Swapping side chains on a minibinder for an NlpC/P60 protein

The target is an NlpC/P60 domain-containing protein from Gammaproteobacteria. The site takes in one helix and the loops and strands beside it.

Target sequence: MRLNIWPMMVLALLLVGCSGTPKMAPEVPAVAAPIDPVQSDVLFRAFSLIGTPYRYGGSSPDTGFDCSGLIHYVYREAAGMSLPRTTSGLNALQSQAPANALRPGDLVLFAMGGRRVDHAGIYVGEGRFLHAPSTGGRVRVDELQASHWQRTFKGARRVLD

The starting binder has 63 residues and presents two helices to the site: QKDYEERYKRKREIFKKIMEKFYKKVKKNGGSNPEDVREFYREFMKDILAFFEDEDKDDKKNQ

Backbone model:
Amino acid sequence: MRLNIWPMMVLALLLVGCSGTPKMAPEVPAVAAPIDPVQSDVLFRAFSLIGTPYRYGGSSPDTGFDCSGLIHYVYREAAGMSLPRTTSGLNALQSQAPANALRPGDLVLFAMGGRRVDHAGIYVGEGRFLHAPSTGGRVRVDELQASHWQRTFKGARRVLD
Amino acid sequence: QKDYEERYKRKREIFKKIMEKFYKKVKKNGGSNPEDVREFYREFMKDILAFFEDEDKDDKKNQ
């Protein structure tokens, strides 16, 4: 009597092939909502800063920005808002935004070091965000669906009404 | 100082024109289906990024 290994192979493939889908993957919205005037002012201010050098602790276009300094500057100048100056403060904001329905002007949050949110940017639509990345970099636009950003994404905050 | 402010105003005018182009496309299609609106926003983003990411080149040519 021969042992049939086919049932064992099928069972093993089913167990391996039933792994869950990734959590926390941001999605491009199915319909881009029209941009209101405040969102427009935030977007303009953010885009106008592309190319500004990164500077640890920086809060101005003249000296450069770190990630939360850029966000603080943009929202104060474009919307008269006083957002927290630190990534931990931004993470503590209560107004969650769903990752599958991001809007331009939402904040996107990342844990680059593994567990704690330590990086942030401004969602600008079409699966893209604007940020001051790190020492040696400049304010730029990156894609949320790039594997590095997808892997480190921790959530979003909606700060504009 | 004045040159920065004048460049800022010009950039704002161009941004408004690109934004207006997007709104006109959405309106013209009578509340377009979701796929059309997404395509119009993709074009908007392409125009915005092309303008703002290439500003250093344009500044050098215009100086």

All structures and changes in binding here come from computation, not experiment. Each variant is built on the incumbent, the best design so far, which changes only where I say so. Swapped residues are always the binder's, and the residues they contact are the target's.

We begin with valine in place of Ile48, which rests on target Phe47, and leucine in place of Phe52, which covers target Phe44, Phe47 and Ser48. Set against the incumbent, this variant's predicted binding is far inferior. No reliable pose emerges. Both swaps shrink side chains over an aromatic patch, probably leaving it poorly covered.

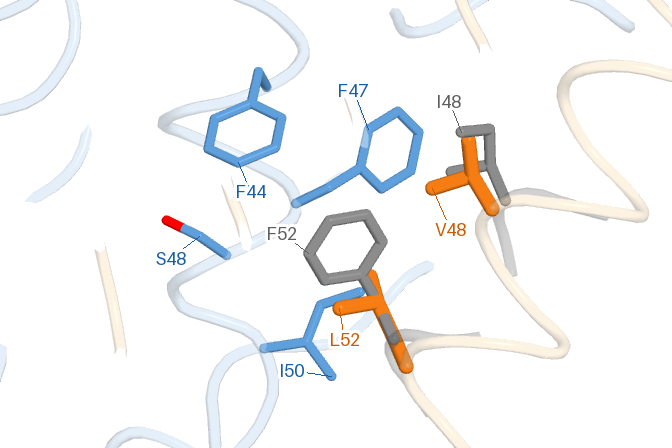
Valine at 48 and leucine at 52 near target Phe44 and Phe47, with old side chains gray, new ones orange and target residues blue. Each close-up shows one of several predicted models, with close polar atoms joined by dashes; the text follows the consensus of the predictions, so the two can differ.

Next come leucine in place of Tyr8, isoleucine in place of Phe44, histidine in place of Leu49 and valine in place of Phe52. Tyr8 lies against target Phe44 and hydrogen-bonds to Arg45, the binder's own Phe44 grazes target Ile35, Leu49 meets target Phe47, Arg128 and Val141, and Phe52 covers the aromatic patch. I'd call this a heavy predicted loser for binding. It finds no convincing placement, and with so much packing disturbed, no single swap can be blamed.

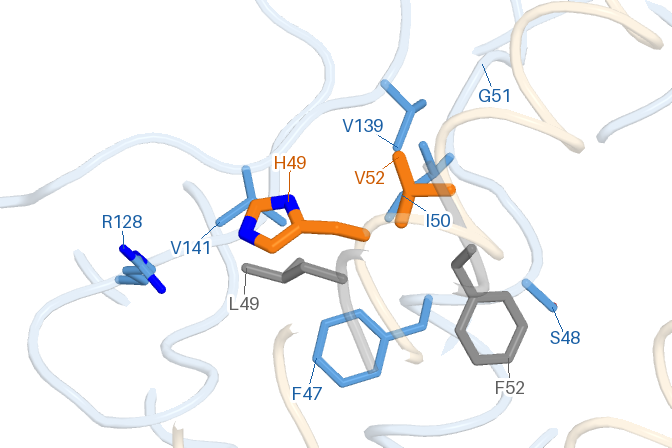
Histidine at 49 and valine at 52 near target Phe47, Arg128 and Val141.

Lysine in place of Tyr8, the partner of target Phe44 and Arg45, comes with valine in place of Ile48, over target Phe47. Compared with the incumbent, the pair produces much looser predicted binding. The pose is unresolved. Lysine would trade a ring for a positive charge beside an arginine, though valine may also contribute.

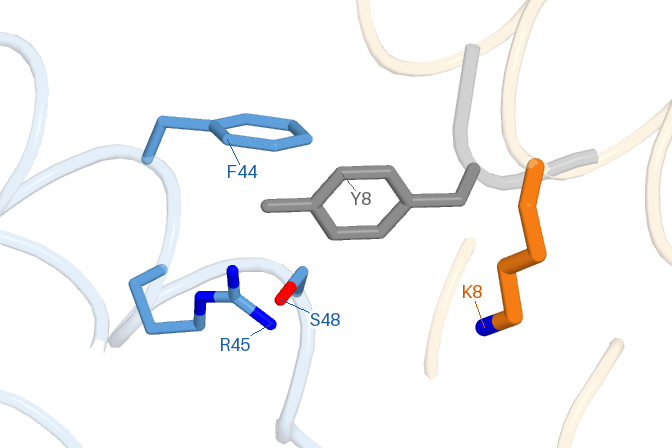
Lysine at 8 near target Phe44 and Arg45.

Now take serine in place of Arg38, which brushes target Val28, Pro29 and Glu126, and arginine in place of Lys60, which has no lasting contact. This variant's affinity is estimated to be higher than the incumbent's, so both swaps carry forward. Ser38 only skims target Pro29 and Glu126, while Arg60 approaches the like-charged target Arg138. These contacts don't explain the gain.

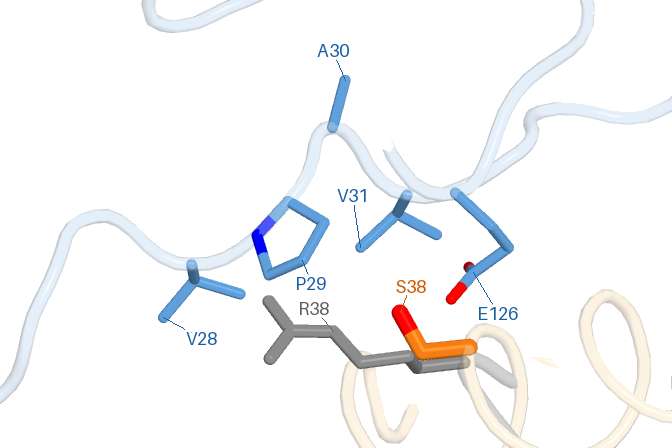
Serine at 38 near target Pro29 and Glu126.

The next variant has histidine in place of Lys11, which leans on target Phe44, and proline in place of Arg42, which forms a salt bridge with target Glu126. The change is predicted to hurt binding. Both new residues keep those neighbors, but the bridge goes and binder Phe15 loses target Leu43. Proline in mid-helix removes a backbone hydrogen bond, so distortion is plausible.

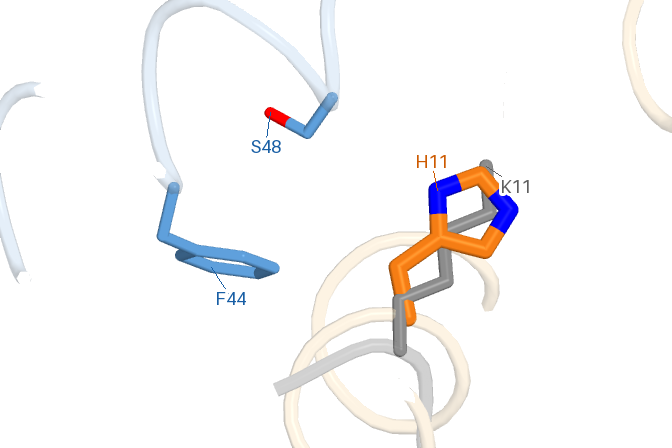
Histidine at 11 near target Phe44 and Ser48.

Then we have isoleucine in place of Tyr4, tryptophan in place of Lys11, isoleucine in place of Leu49 and valine in place of Glu53. Tyr4 and Glu53 graze target Leu49 and Ile50 respectively, Lys11 meets target Phe44, and binder Leu49 meets target Phe47 and Val141. Against the incumbent, computed binding is inferior. The binder docks differently, with Trp11 reaching target Ile50 and the Phe47 backbone, Ile49 on target Arg128, and the other two disengaged. Bulky tryptophan may favor this rearrangement.

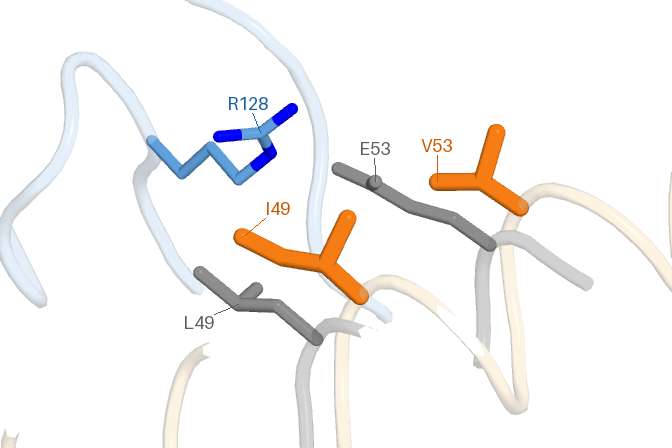
Isoleucine at 49 and valine at 53, with target Arg128.

Consider valine in place of Phe15, which sits on target Leu43 and Phe44, with isoleucine in place of Phe22, which has no regular target partner. I'd call these a big loser for predicted binding. No dependable pose remains. Valine probably cannot fill the ring's space, and both beta-branched replacements could weaken the helix.

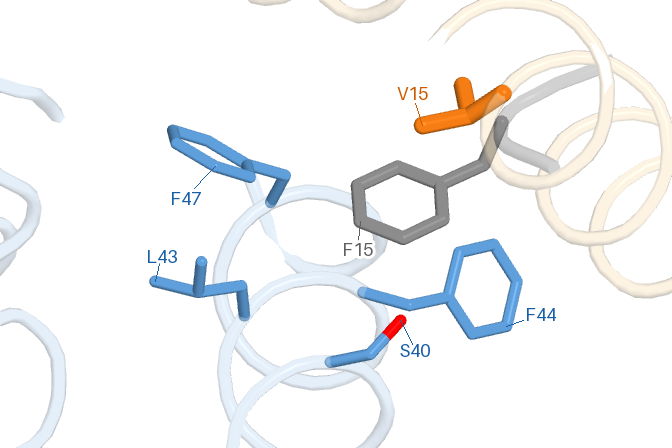
Valine at 15 near target Leu43 and Phe44.

Phenylalanine in place of Arg42, the salt-bridge partner of target Glu126, is paired with arginine in place of Met45, which nestles against target Phe47, Val124 and Gly125. Together they produce far looser modelled binding than the incumbent. The complex has no trustworthy arrangement. Burying arginine's charge on a largely nonpolar surface is a likely cost.

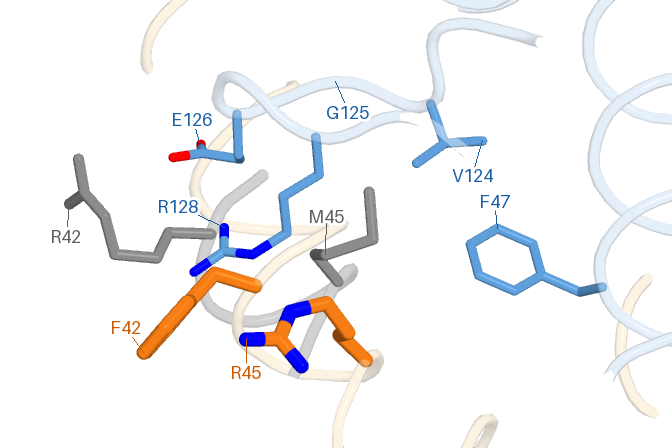
Arginine at 45 and phenylalanine at 42 near target Phe47, Val124 and Glu126.

Another variant puts lysine in place of Arg12, which touches target Phe44 and pairs with Asp41, and leucine in place of Met45, on target Phe47, Val124 and Gly125. Its estimated affinity exceeds the incumbent's, and it takes over. Lys12 keeps target Phe44 without the salt bridge, and Leu45 meets target Phe47 and Glu126. Leucine may offer similar nonpolar packing with less flexibility to lose, though neither swap is tested alone.

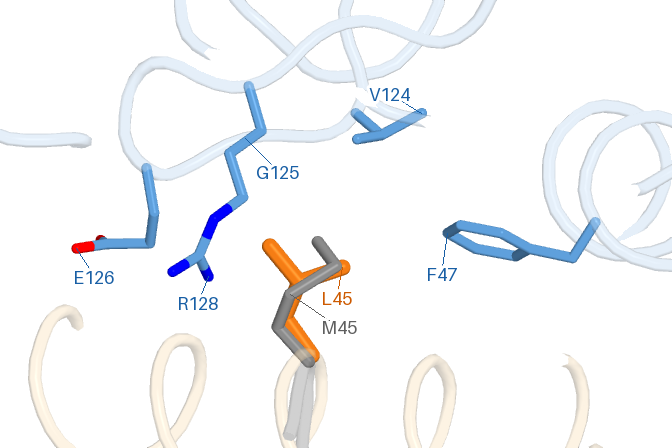
Leucine at 45 near target Phe47, Val124 and Glu126.

Next are methionine in place of Tyr8, hydrogen-bonded to target Arg45, and phenylalanine in place of Tyr41, which sits among target Ile35, Pro104, Val124 and Gly125 and hydrogen-bonds to the Val124 backbone. The change is expected to hurt binding badly. No pose is well defined. Both swaps remove a hydroxyl, suggesting that these hydrogen bonds help position the binder.

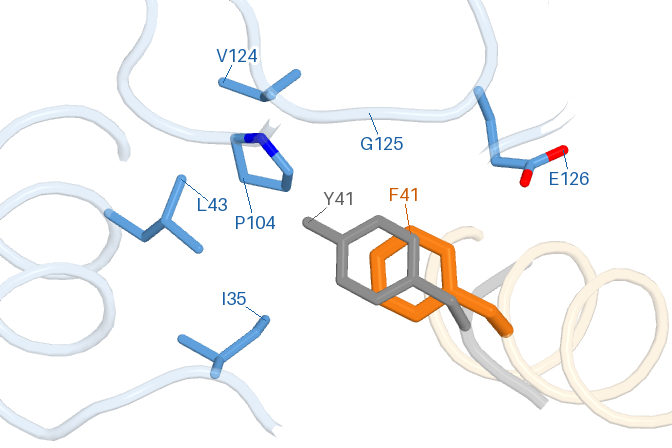
Phenylalanine at 41 near target Ile35, Pro104 and Val124.

Tryptophan in place of Pro34, which skims target Ala30, accompanies tyrosine in place of Arg42, the partner of target Glu126. Set against the incumbent, predicted binding is greatly inferior. Trp34 finds no stable partner, and Tyr42 touches target Glu126 without a salt bridge. Losing that charge, or a proline suited to the helix's start, might contribute, but the contacts hardly explain so large a drop.

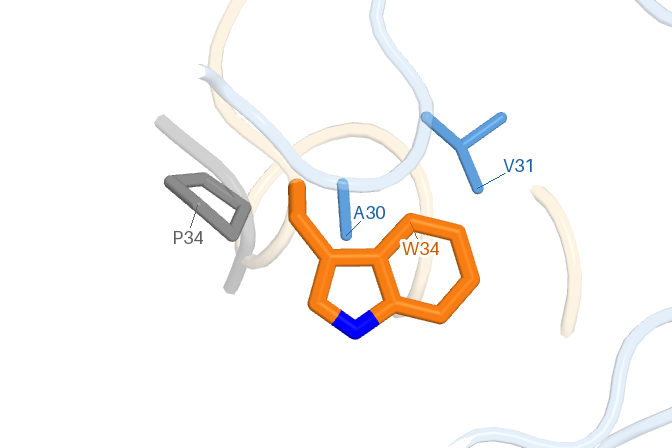
Tryptophan at 34 near target Ala30 and Val31.

Now try methionine in place of Tyr41, with its bond to the target Val124 backbone, and methionine in place of Glu55, which has no consistent contact. I'd call this a severe loser for computed binding. The binder has no credible pose. Tyr41 is the likelier cause, since methionine supplies neither its ring nor its hydroxyl.

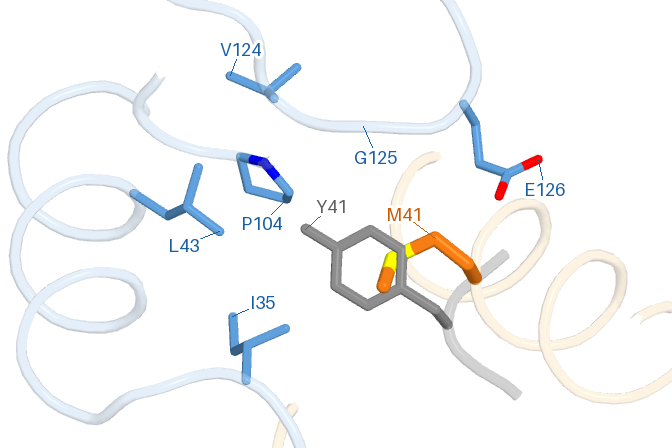
Methionine at 41 near target Ile35, Pro104 and Val124.

Methionine in place of Tyr8, beside target Phe44 and Arg45, returns with glutamate in place of Tyr23, which lies on target Pro34 and Ile35 and hydrogen-bonds to the latter's backbone. The pair produces much looser predicted binding than the incumbent. In a different pose, Met8 disengages and Glu23 lands on target Phe44. The tyrosines probably pin the first helix near both ends.

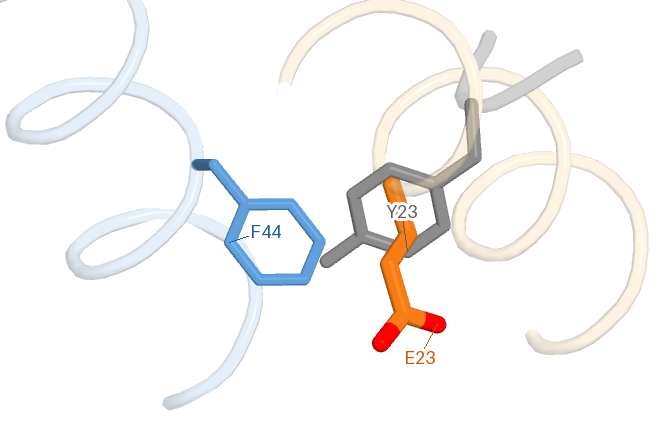
Glutamate at 23, with target Phe44.

The following variant has lysine in place of Tyr4, lysine in place of Arg42, aspartate in place of Lys46 and isoleucine in place of Leu49. Tyr4 and Lys46 have no persistent contacts, Arg42 pairs with target Glu126, and Leu49 touches target Phe47 and Val141. Its affinity is estimated to be higher than the incumbent's, so all four carry forward. Lys4 forms a salt bridge with target Asp62, and Asp46 with target Arg128, which Ile49 also reaches while keeping leucine's partners. Lys42 still touches target Glu126, without the bridge and near the like-charged Arg128. Better charge matching overall plausibly explains the gain.

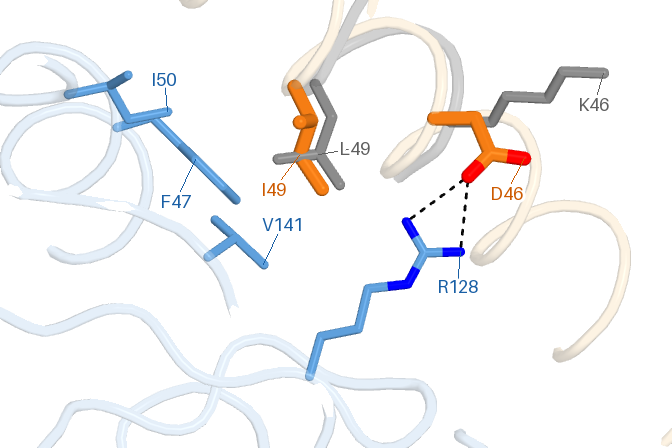
Isoleucine at 49 and aspartate at 46 near target Phe47, Arg128 and Val141.

Take alanine in place of Lys27, which lacks a regular partner, and glutamine in place of Pro34, which grazes target Val31. The change is predicted to be neutral for binding, and the incumbent stays. Ala27 remains uninvolved and Gln34 meets target Val28, while binder Tyr41 loses packing against target Val124. Proline is apparently dispensable here.

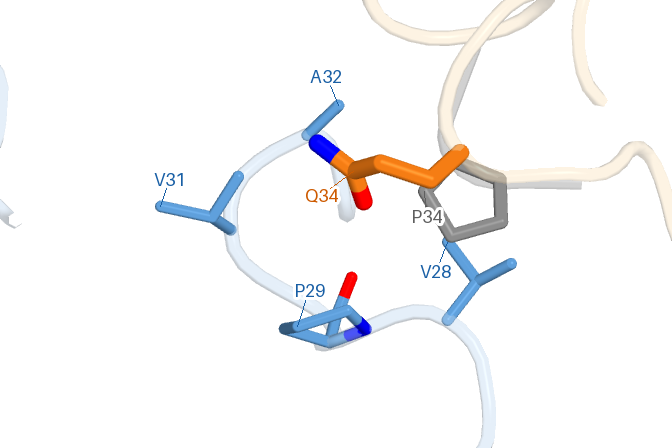
Glutamine at 34 near target Val28 and Val31.

Glutamate in place of Tyr8, on target Phe44 and Arg45, comes with leucine in place of Ile49, on target Phe47, Arg128 and Val141. Against the incumbent, modelled binding is far inferior. The binder sits differently, Glu8 has no lasting partner, and Leu49 misses target Phe47. Earlier incumbents tolerated leucine, so I suspect the loss of Tyr8, which even a charge complementary to target Arg45 doesn't seem to offset.

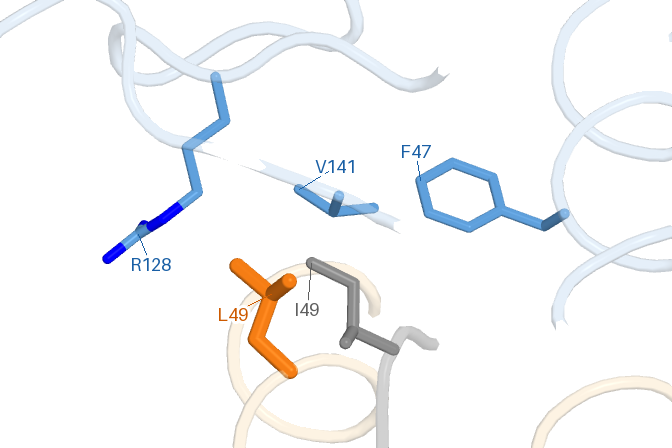
Leucine at 49 near target Phe47, Arg128 and Val141.

Then come isoleucine in place of Met19, phenylalanine in place of Leu45, asparagine in place of Asp56 and methionine in place of Arg60. Met19 touches target Ile35 and Ser40, Leu45 spans target Phe47 and Val124 through Glu126, Asp56 skims target Ile50 and Gly51, and Arg60 lies against target Arg138. I'd call this a major loser for predicted binding. The pose shifts, and Ile19 and Met60 make only glancing contact. Asn56 gains hydrogen bonds to the target backbone, but Phe45 misses target Phe47 and binder Tyr41 loses its bond to target Val124. The ring at 45 may be too bulky.

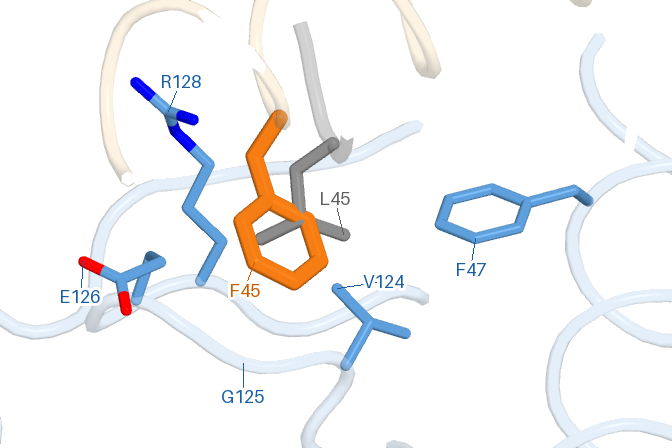
Phenylalanine at 45 near target Phe47, Gly125 and Glu126.

Arginine in place of Lys24, which has no stable contact, is paired with alanine in place of Ser38, which in this incumbent touches target Ala30 and hydrogen-bonds to Glu126. They produce about equivalent predicted binding, so the incumbent stays. Arg24 is similarly unengaged, and Ala38 only brushes target Glu126. Serine's hydrogen bond seems to matter little.

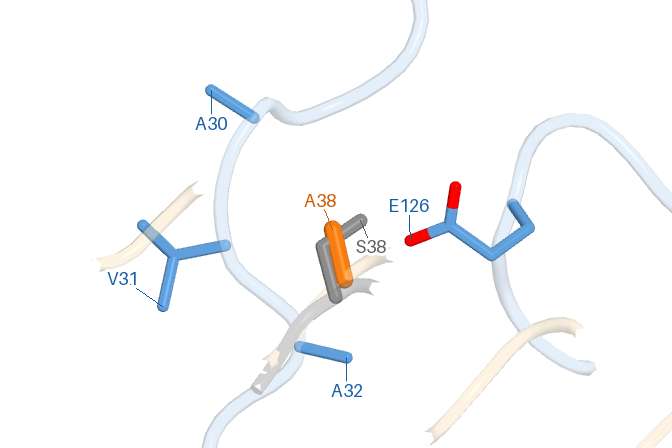
Alanine at 38 near target Ala30 and Glu126.

The best design is therefore the incumbent carrying Lys4, Lys12, Ser38, Lys42, Leu45, Asp46, Ile49 and Arg60. It has a confidently modelled interface and far better predicted binding than the start.

Its sequence: QKDKEERYKRKKEIFKKIMEKFYKKVKKNGGSNPEDVSEFYKEFLDDIIAFFEDEDKDDRKNQ

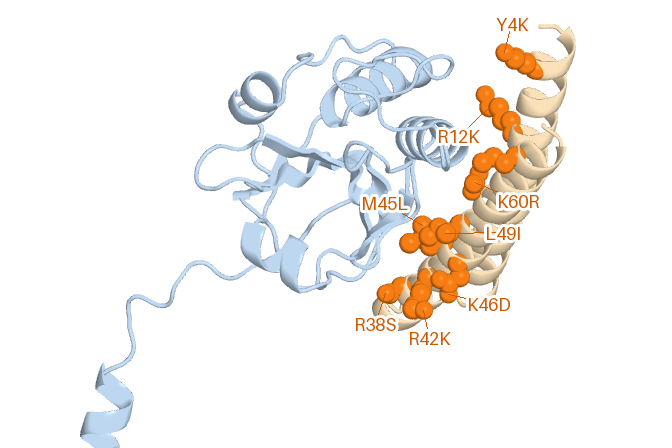
The final complex, with the target pale blue, the binder pale orange and side chains that differ from the start as orange spheres.

Remembering that every swap came in a group, the predictions favor a binder that covers target Leu43, Phe44 and Phe47 with large nonpolar side chains: Phe15, Ile48 and Phe52. They favor tyrosines at binder positions 8, 23 and 41, combining ring packing with hydrogen bonds to target Arg45 and the backbones of Ile35 and Val124. Aliphatic residues suit binder positions 45 and 49, with leucine and isoleucine in the best design.

At the edges, the predictions favor binder Lys4 opposite target Asp62, binder Asp46 opposite target Arg128, a small residue at 38 and a long, positive one at 42. They argue against shrinking the nonpolar core, replacing those tyrosines, putting arginine or phenylalanine at 45, or putting proline or an aromatic ring at 42.